The target is diacylglyceryl transferase from a Thermoproteota archaeon.

Target sequence: MAYRPPIYGMISKKIALEKVLDRFISVVAGVSGIAVLTRDGLPIATRFRSDTPEEVVGAMSASMLAIGERVAMEFGHGDLEKVLVIGKTGYTMLIGAGPDAMVVAILPKEAKIGLVMLELKRASEKIEKIVSEYIFEVP

Starting minibinder: SLEELIRKYLKILTFKGLVAAFLIEKINKSEKKLQALRSSGDTSEKVQEEIAAIEVMLEKYKAHLKAARADQERYQKRLDEAERELQ

All structures and outcomes here come from computational prediction, not measurement, and real binding may differ.

We begin by changing binder Phe22 to Trp. The phenylalanine sits on the first helix, against the target's Leu42, Pro43 and Ile44. Predicted affinity improves over the starting design, so this variant becomes our incumbent, the best design so far. The pose shifts, and Trp22 lies along target Pro43, Ile44, Ala45 and Thr46, hydrogen bonding to Thr46. The larger ring and its NH probably suit this stretch. Binder Lys11 also gains a salt bridge to target Asp100.

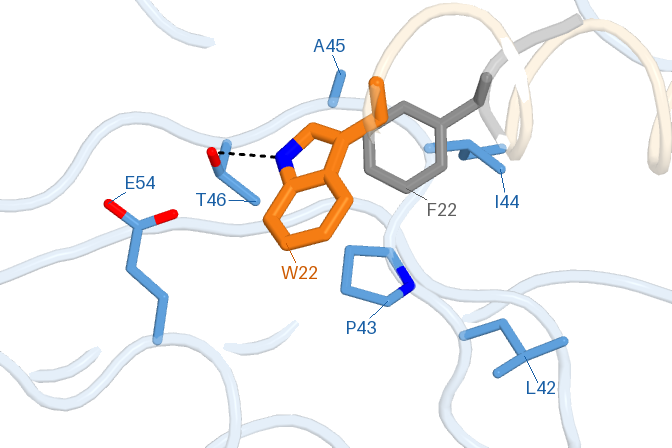
Binder Phe22 to Trp beside target Leu42 through Thr46, with the old side chain gray, the new one orange and target residues blue. Each close-up shows one of several predicted models, with close polar atoms joined by dashes; the text counts only contacts that most of the models share.

Round two takes Asp80 to Leu on the binder's second helix, where the aspartate grazes target Met1. With this mutation, predicted binding comes out about equal to the incumbent's, and Asp80 stays. The leucine finds no lasting contact, so it presumably has little to bury against.

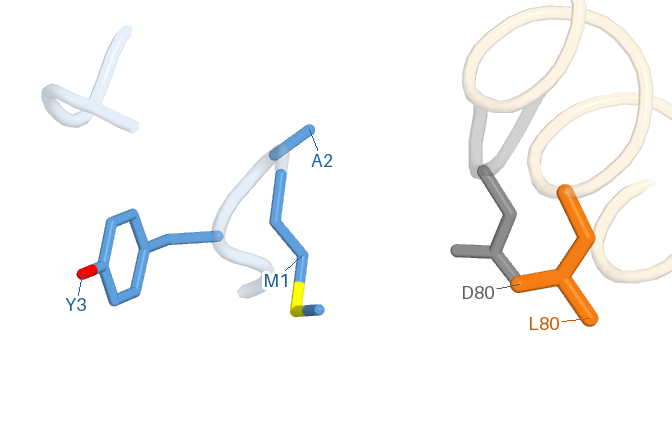
Binder Asp80 to Leu, near target Met1, Ala2 and Tyr3.

Next comes binder Gln76 to Trp, replacing a residue that brushes target Arg4. Per the model, this probably leaves affinity unchanged, so we keep the glutamine. The tryptophan does rest against target Arg4 and Pro5, but extra contact with this terminal loop apparently counts for little.

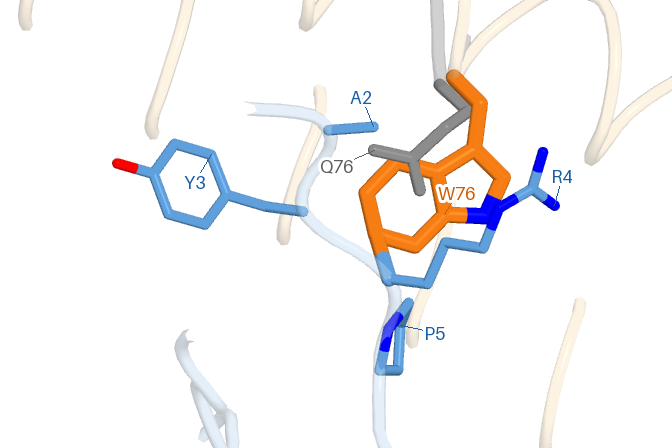
Binder Gln76 to Trp, with target Ala2 through Pro5.

Back on the first helix, we change Ala21 to Gln. The alanine only just reaches target Lys14. Predicted affinity is diminished versus the incumbent, and Ala21 remains. The glutamine skims target Met10 and Ile11, while binder Leu18 loses target Leu17. A polar amide may be a poor partner for those greasy side chains.

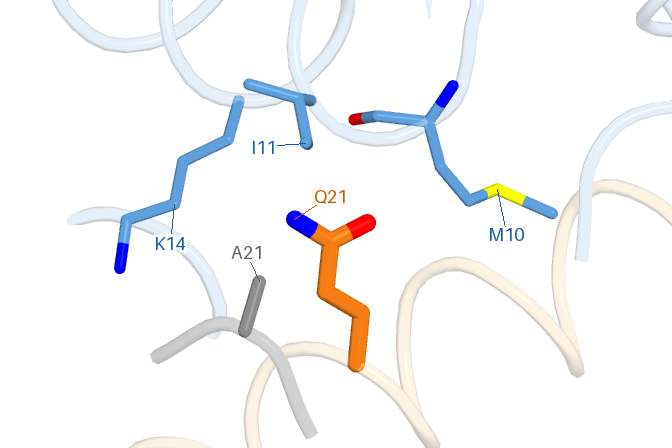
Binder Ala21 to Gln, facing target Met10, Ile11 and Lys14.

Round five is binder Phe15 to Leu, where the ring nestles among target Thr38, Ile44, Asp100 and Val131. Here predicted binding comes out stronger, giving us a new incumbent. Leucine keeps only Asp100 and Val131, so added contact cannot explain the gain. Perhaps a smaller hydrophobic side chain fits more comfortably.

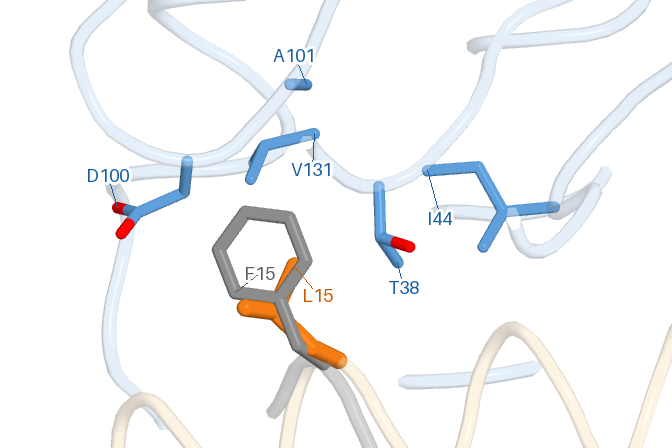
Binder Phe15 to Leu, among target Thr38, Ile44, Asp100 and Val131.

Now consider Glu83 to Ser, near the binder's C-terminus, where the glutamate leans on target Phe136. The model suggests no real change in affinity, and the incumbent stands. Serine touches target Tyr3 instead, and binder Gln76 hydrogen bonds to that tyrosine's backbone. These contacts seem to trade evenly.

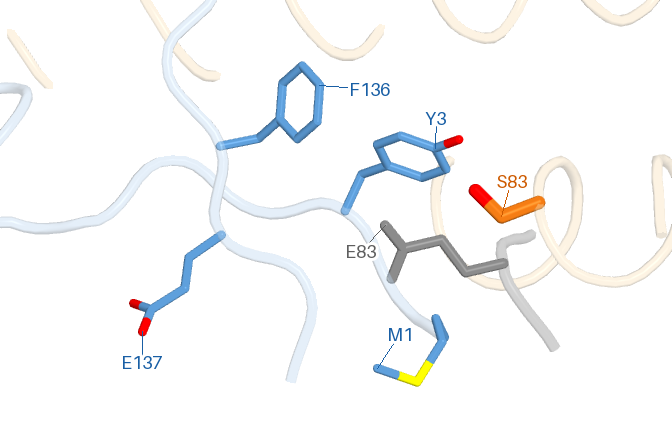
Binder Glu83 to Ser, near target Tyr3 and Phe136.

Round seven pairs Gly17 to Gln with Trp22 to Tyr. The glycine grazes target Met10, while the tryptophan covers target Pro43 through Thr46 and reaches Glu54. Predicted affinity falls below the incumbent's, and neither mutation is kept. Gln17 settles against Met10, and Tyr22 hydrogen bonds to Thr46 and Glu54, but binder Thr14 and Val19 lose target Met10 and Ile44, respectively. Lost packing may outweigh the new bond, though we cannot say which mutation is responsible.

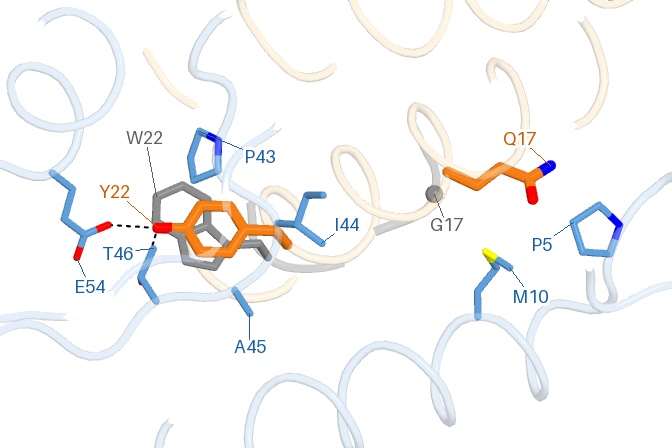
Binder Trp22 to Tyr and Gly17 to Gln, with target Met10, Pro43 through Thr46, and Glu54.

Then we combine Leu15 to Ile, Trp22 to Ile and Lys60 to His. The leucine touches target Asp100 and Val131, the tryptophan holds its place by target Thr46, and the lysine has no steady partner. With these mutations, predicted binding comes out far weaker, and all are dropped. Ile15 keeps the same neighbors and His60 finds none. The pose shifts, leaving Ile22 against target Lys14, Leu42 and Ile44, without the Thr46 hydrogen bond. That loss is a plausible cause, although it isn't isolated.

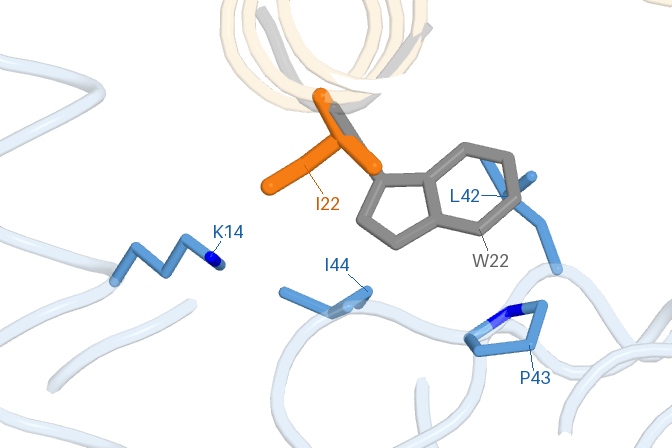
Binder Trp22 to Ile near target Lys14 and Leu42 through Ile44, with the old binder overlaid on the new pose.

Round nine brings Val19 to Met and Met57 to Val. Binder Val19 lies against target Leu42 and Ile44, and Met57, on the second helix, against target Glu55. Per the model, the pair probably lowers affinity, so the incumbent stays. Met19 adds target Thr38, while Val57 hardly reaches Glu55. Shortening residue 57 may cost packing, but either mutation could be at fault.

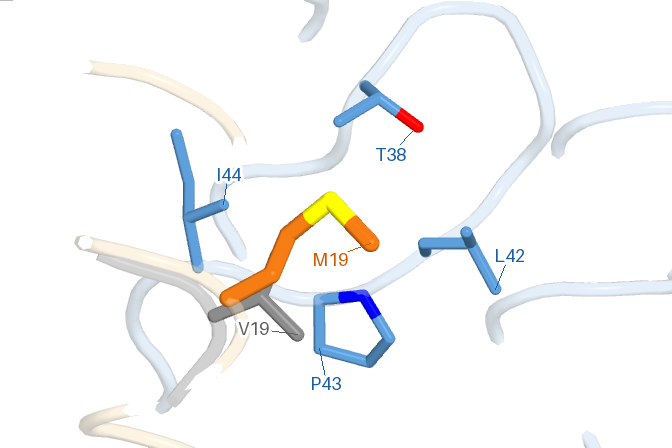
Binder Val19 to Met, with target Thr38 and Leu42 through Ile44.

Our next round changes binder Thr14 to Gln, Val19 to Tyr and Lys32 to Ala. The threonine touches target Met10 and Lys13, the valine touches target Leu42 and Ile44, and the lysine makes no lasting target contact. Predicted affinity improves, and all three enter the incumbent. Gln14 adds hydrogen bonds to target Lys13 and the backbone of Val131, Tyr19 lies over Leu42 and Pro43, and Ala32 stays clear. A longer polar reach and a ring against the loop could both help, but the credit belongs to the set.

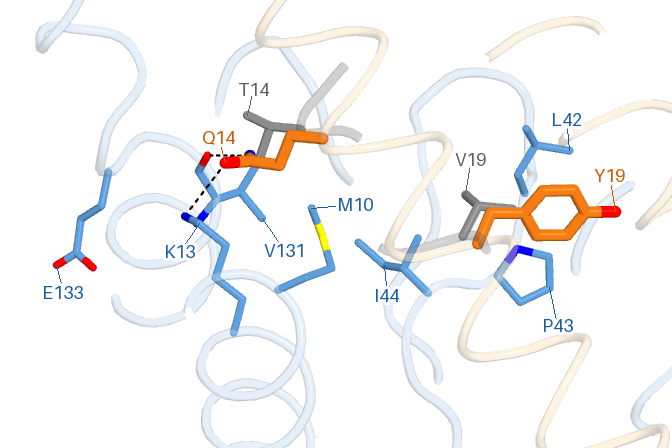
Binder Thr14 to Gln and Val19 to Tyr, with target Met10, Lys13, Leu42, Pro43 and Val131.

Round eleven is binder Asp80 to Phe, with the aspartate now brushing target Ala2. Computed binding comes out level with the incumbent, which we keep. Phenylalanine finds no steady partner, just as leucine found none, so this position seems to lie outside the useful interface.

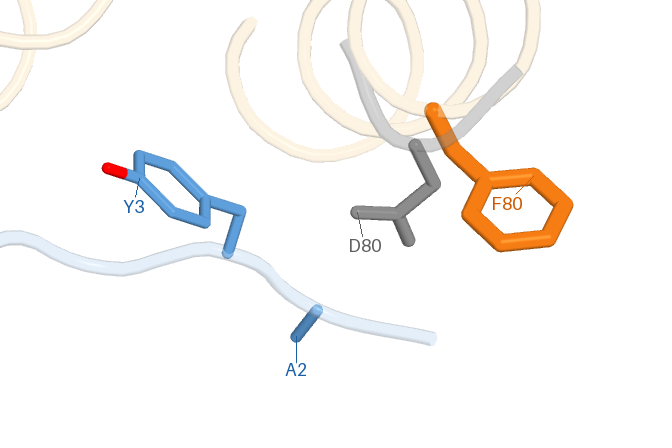
Binder Asp80 to Phe, near target Ala2 and Tyr3.

Now we take Arg7 to Pro, Tyr19 to Phe and Trp22 to Phe together. The arginine has no stable target contact, the tyrosine covers target Leu42 and Pro43, and the tryptophan spans target Pro43 through Thr46. The model expects lower affinity, so we carry none forward. Pro7 grazes target Tyr134, Phe19 keeps the tyrosine's neighbors, and Phe22 loses Ala45 and the Thr46 hydrogen bond. That fits our first round, though proline may also strain the helix.

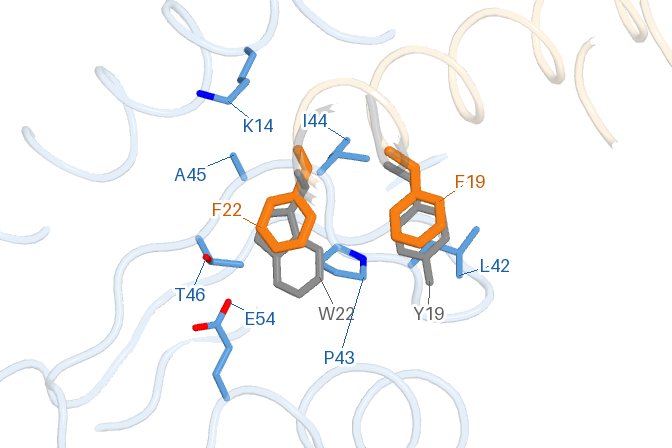
Binder Trp22 to Phe and Tyr19 to Phe, along target Leu42 through Thr46.

Round thirteen combines Leu15 to Trp with Tyr19 to Met. The leucine sits by target Thr38 and Asp100, the tyrosine by target Leu42 and Pro43. Predicted affinity is greatly diminished, and the incumbent remains. The binder adopts a different pose, with Trp15 among target Tyr3, Pro5, Tyr8, Tyr134 and Phe136, and Met19 against target Ile7 and Tyr8. Tryptophan may be too bulky for the original site, but the methionine could contribute too.

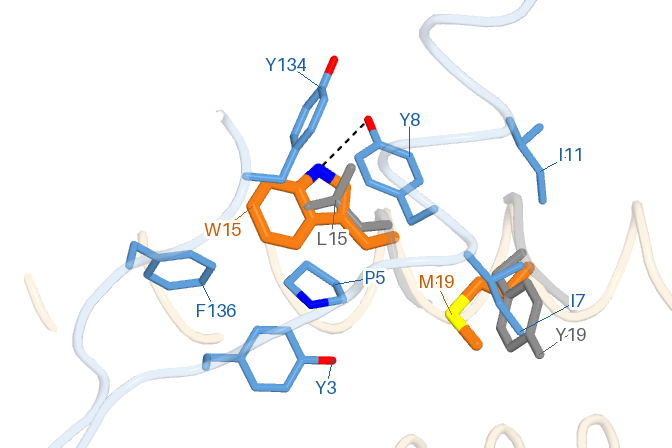
Binder Leu15 to Trp and Tyr19 to Met near target Tyr3, Ile7, Tyr8 and Phe136, with the old binder overlaid on the new pose.

Next we pair binder Arg7 to Tyr with Glu83 to Ser. The arginine lacks a steady partner, and the glutamate skims target Met1 through Tyr3. With this pair, predicted binding comes out far weaker, and both are discarded. Neither new residue holds a target contact, the pose shifts, and binder Lys11 loses its hydrogen bond to the backbone of target Val131. Ser83 was neutral in an earlier design, which casts suspicion on Tyr7, but the contacts don't explain so large a drop.

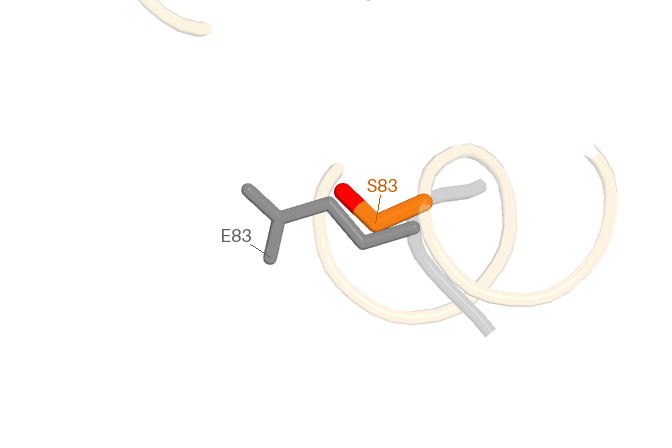
Binder Glu83 to Ser, with the old binder overlaid on the new pose and no target residue close enough to draw.

Round fifteen changes binder Trp22 to Leu, replacing the ring that lies along target Pro43 through Thr46. Per the model, this probably lowers affinity sharply, so the tryptophan stays. The variant cannot be placed reliably on the target, leaving no new contacts to interpret. Hydrophobicity alone seems insufficient here.

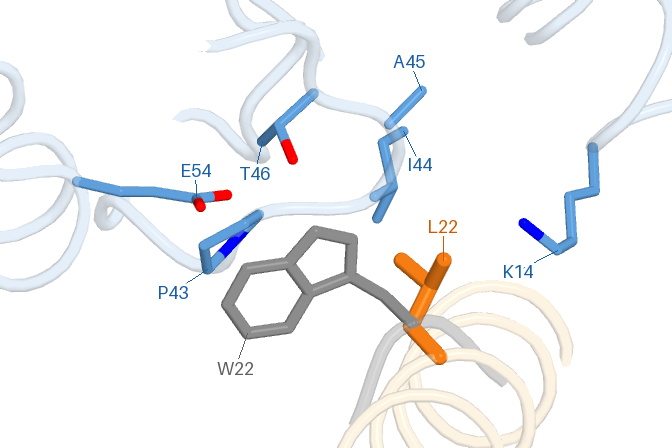
Binder Trp22 to Leu near target Pro43 through Thr46, with the variant overlaid on the earlier design's pose.

We turn to binder Leu10 to Ile and Ala21 to Leu. The old residues make only glancing contact, with target Tyr3 and Lys14 respectively. Predicted affinity improves, and this becomes the incumbent. Ile10 nestles among target Tyr3, Tyr134 and Phe136, while Leu21 meets target Met10, Ile11 and Lys14. Binder Arg7 and Lys11 gain hydrogen bonds to target Tyr134 and Ser132, although Gln14 loses its bonds to target Lys13 and Val131. Better hydrophobic packing probably helps, but we cannot divide the gain between the mutations.

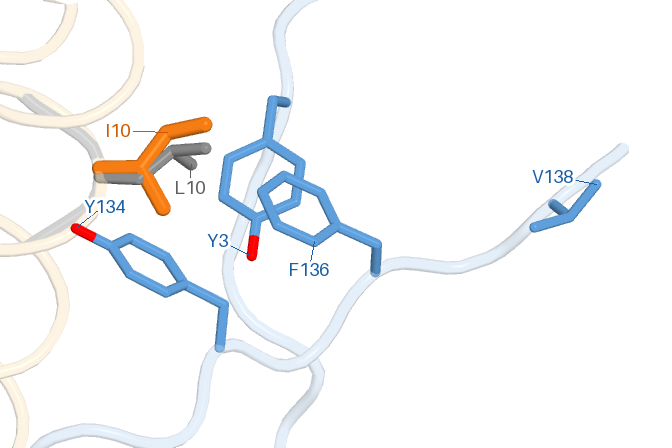
Binder Leu10 to Ile, with target Tyr3, Tyr134 and Phe136.

Round seventeen takes binder Trp22 to Lys, again replacing the ring along target Pro43 through Thr46. Predicted binding comes out far weaker than the incumbent's, and we keep Trp22. Lysine hydrogen bonds to Thr46 and forms a salt bridge with target Glu54, yet gives up Pro43, Ile44 and Ala45. Polar contacts apparently cannot replace the broad ring.

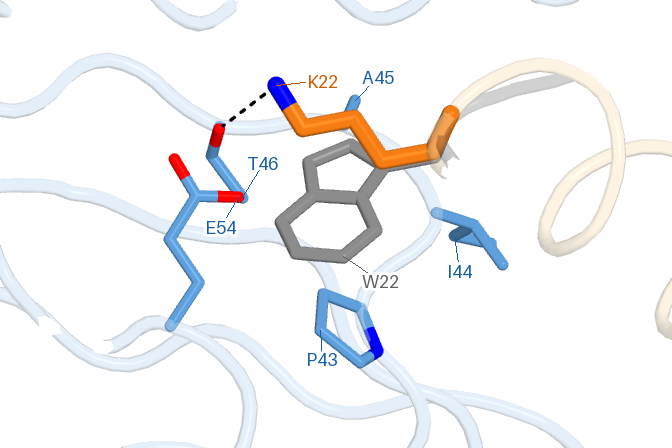
Binder Trp22 to Lys, with target Pro43 through Thr46 and Glu54.

Now binder Glu25 to Asp. The glutamate forms a salt bridge with target Lys14 while sitting near the like charge of target Glu18. The model suggests affinity is essentially unaltered, so Glu25 stays. The shorter aspartate loses the bridge and remains near Glu18, which implies the bridge contributes little.

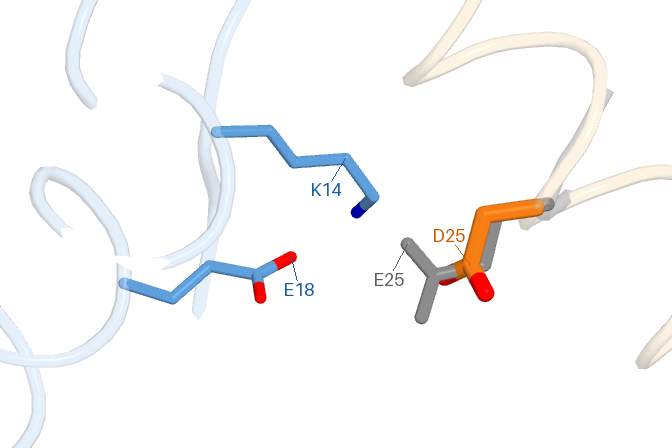
Binder Glu25 to Asp, with target Lys14 and Glu18.

The best design overall therefore comes from round sixteen, carrying Ile10, Gln14, Leu15, Tyr19, Leu21, Trp22 and Ala32. Its modelled interface is confident, and it is predicted to bind far better than the starting design.

Final sequence: SLEELIRKYIKILQLKGLYALWLIEKINKSEAKLQALRSSGDTSEKVQEEIAAIEVMLEKYKAHLKAARADQERYQKRLDEAERELQ

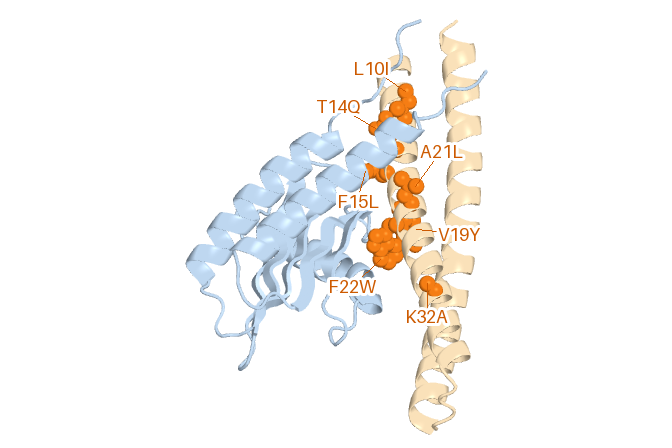
The final complex, with the target pale blue, the binder pale orange and side chains that differ from the start as orange spheres.

So what does this target want? The predictions favor an interface carried by the binder's first helix, above all by tryptophan at position 22, which both covers target Pro43 through Thr46 and hydrogen bonds to Thr46. At 15 they favor leucine over phenylalanine, beside target Thr38 and Asp100.

With support only from combined mutations, they also favor isoleucine at 10 against the target's Tyr3, Tyr134 and Phe136, glutamine at 14 near target Tyr3 and Met10, tyrosine at 19 over target Leu42 and Pro43, and leucine at 21 against target Met10 and Ile11. Binder Leu18 and Lys11 round out the modelled contact with the target's helices, though neither was varied.

The predictions argue against replacing Trp22 or putting glutamine at 21, and, less directly, against tryptophan at 15 and proline or tyrosine at 7. Larger hydrophobic residues at binder positions 76 and 80 bring no predicted gain.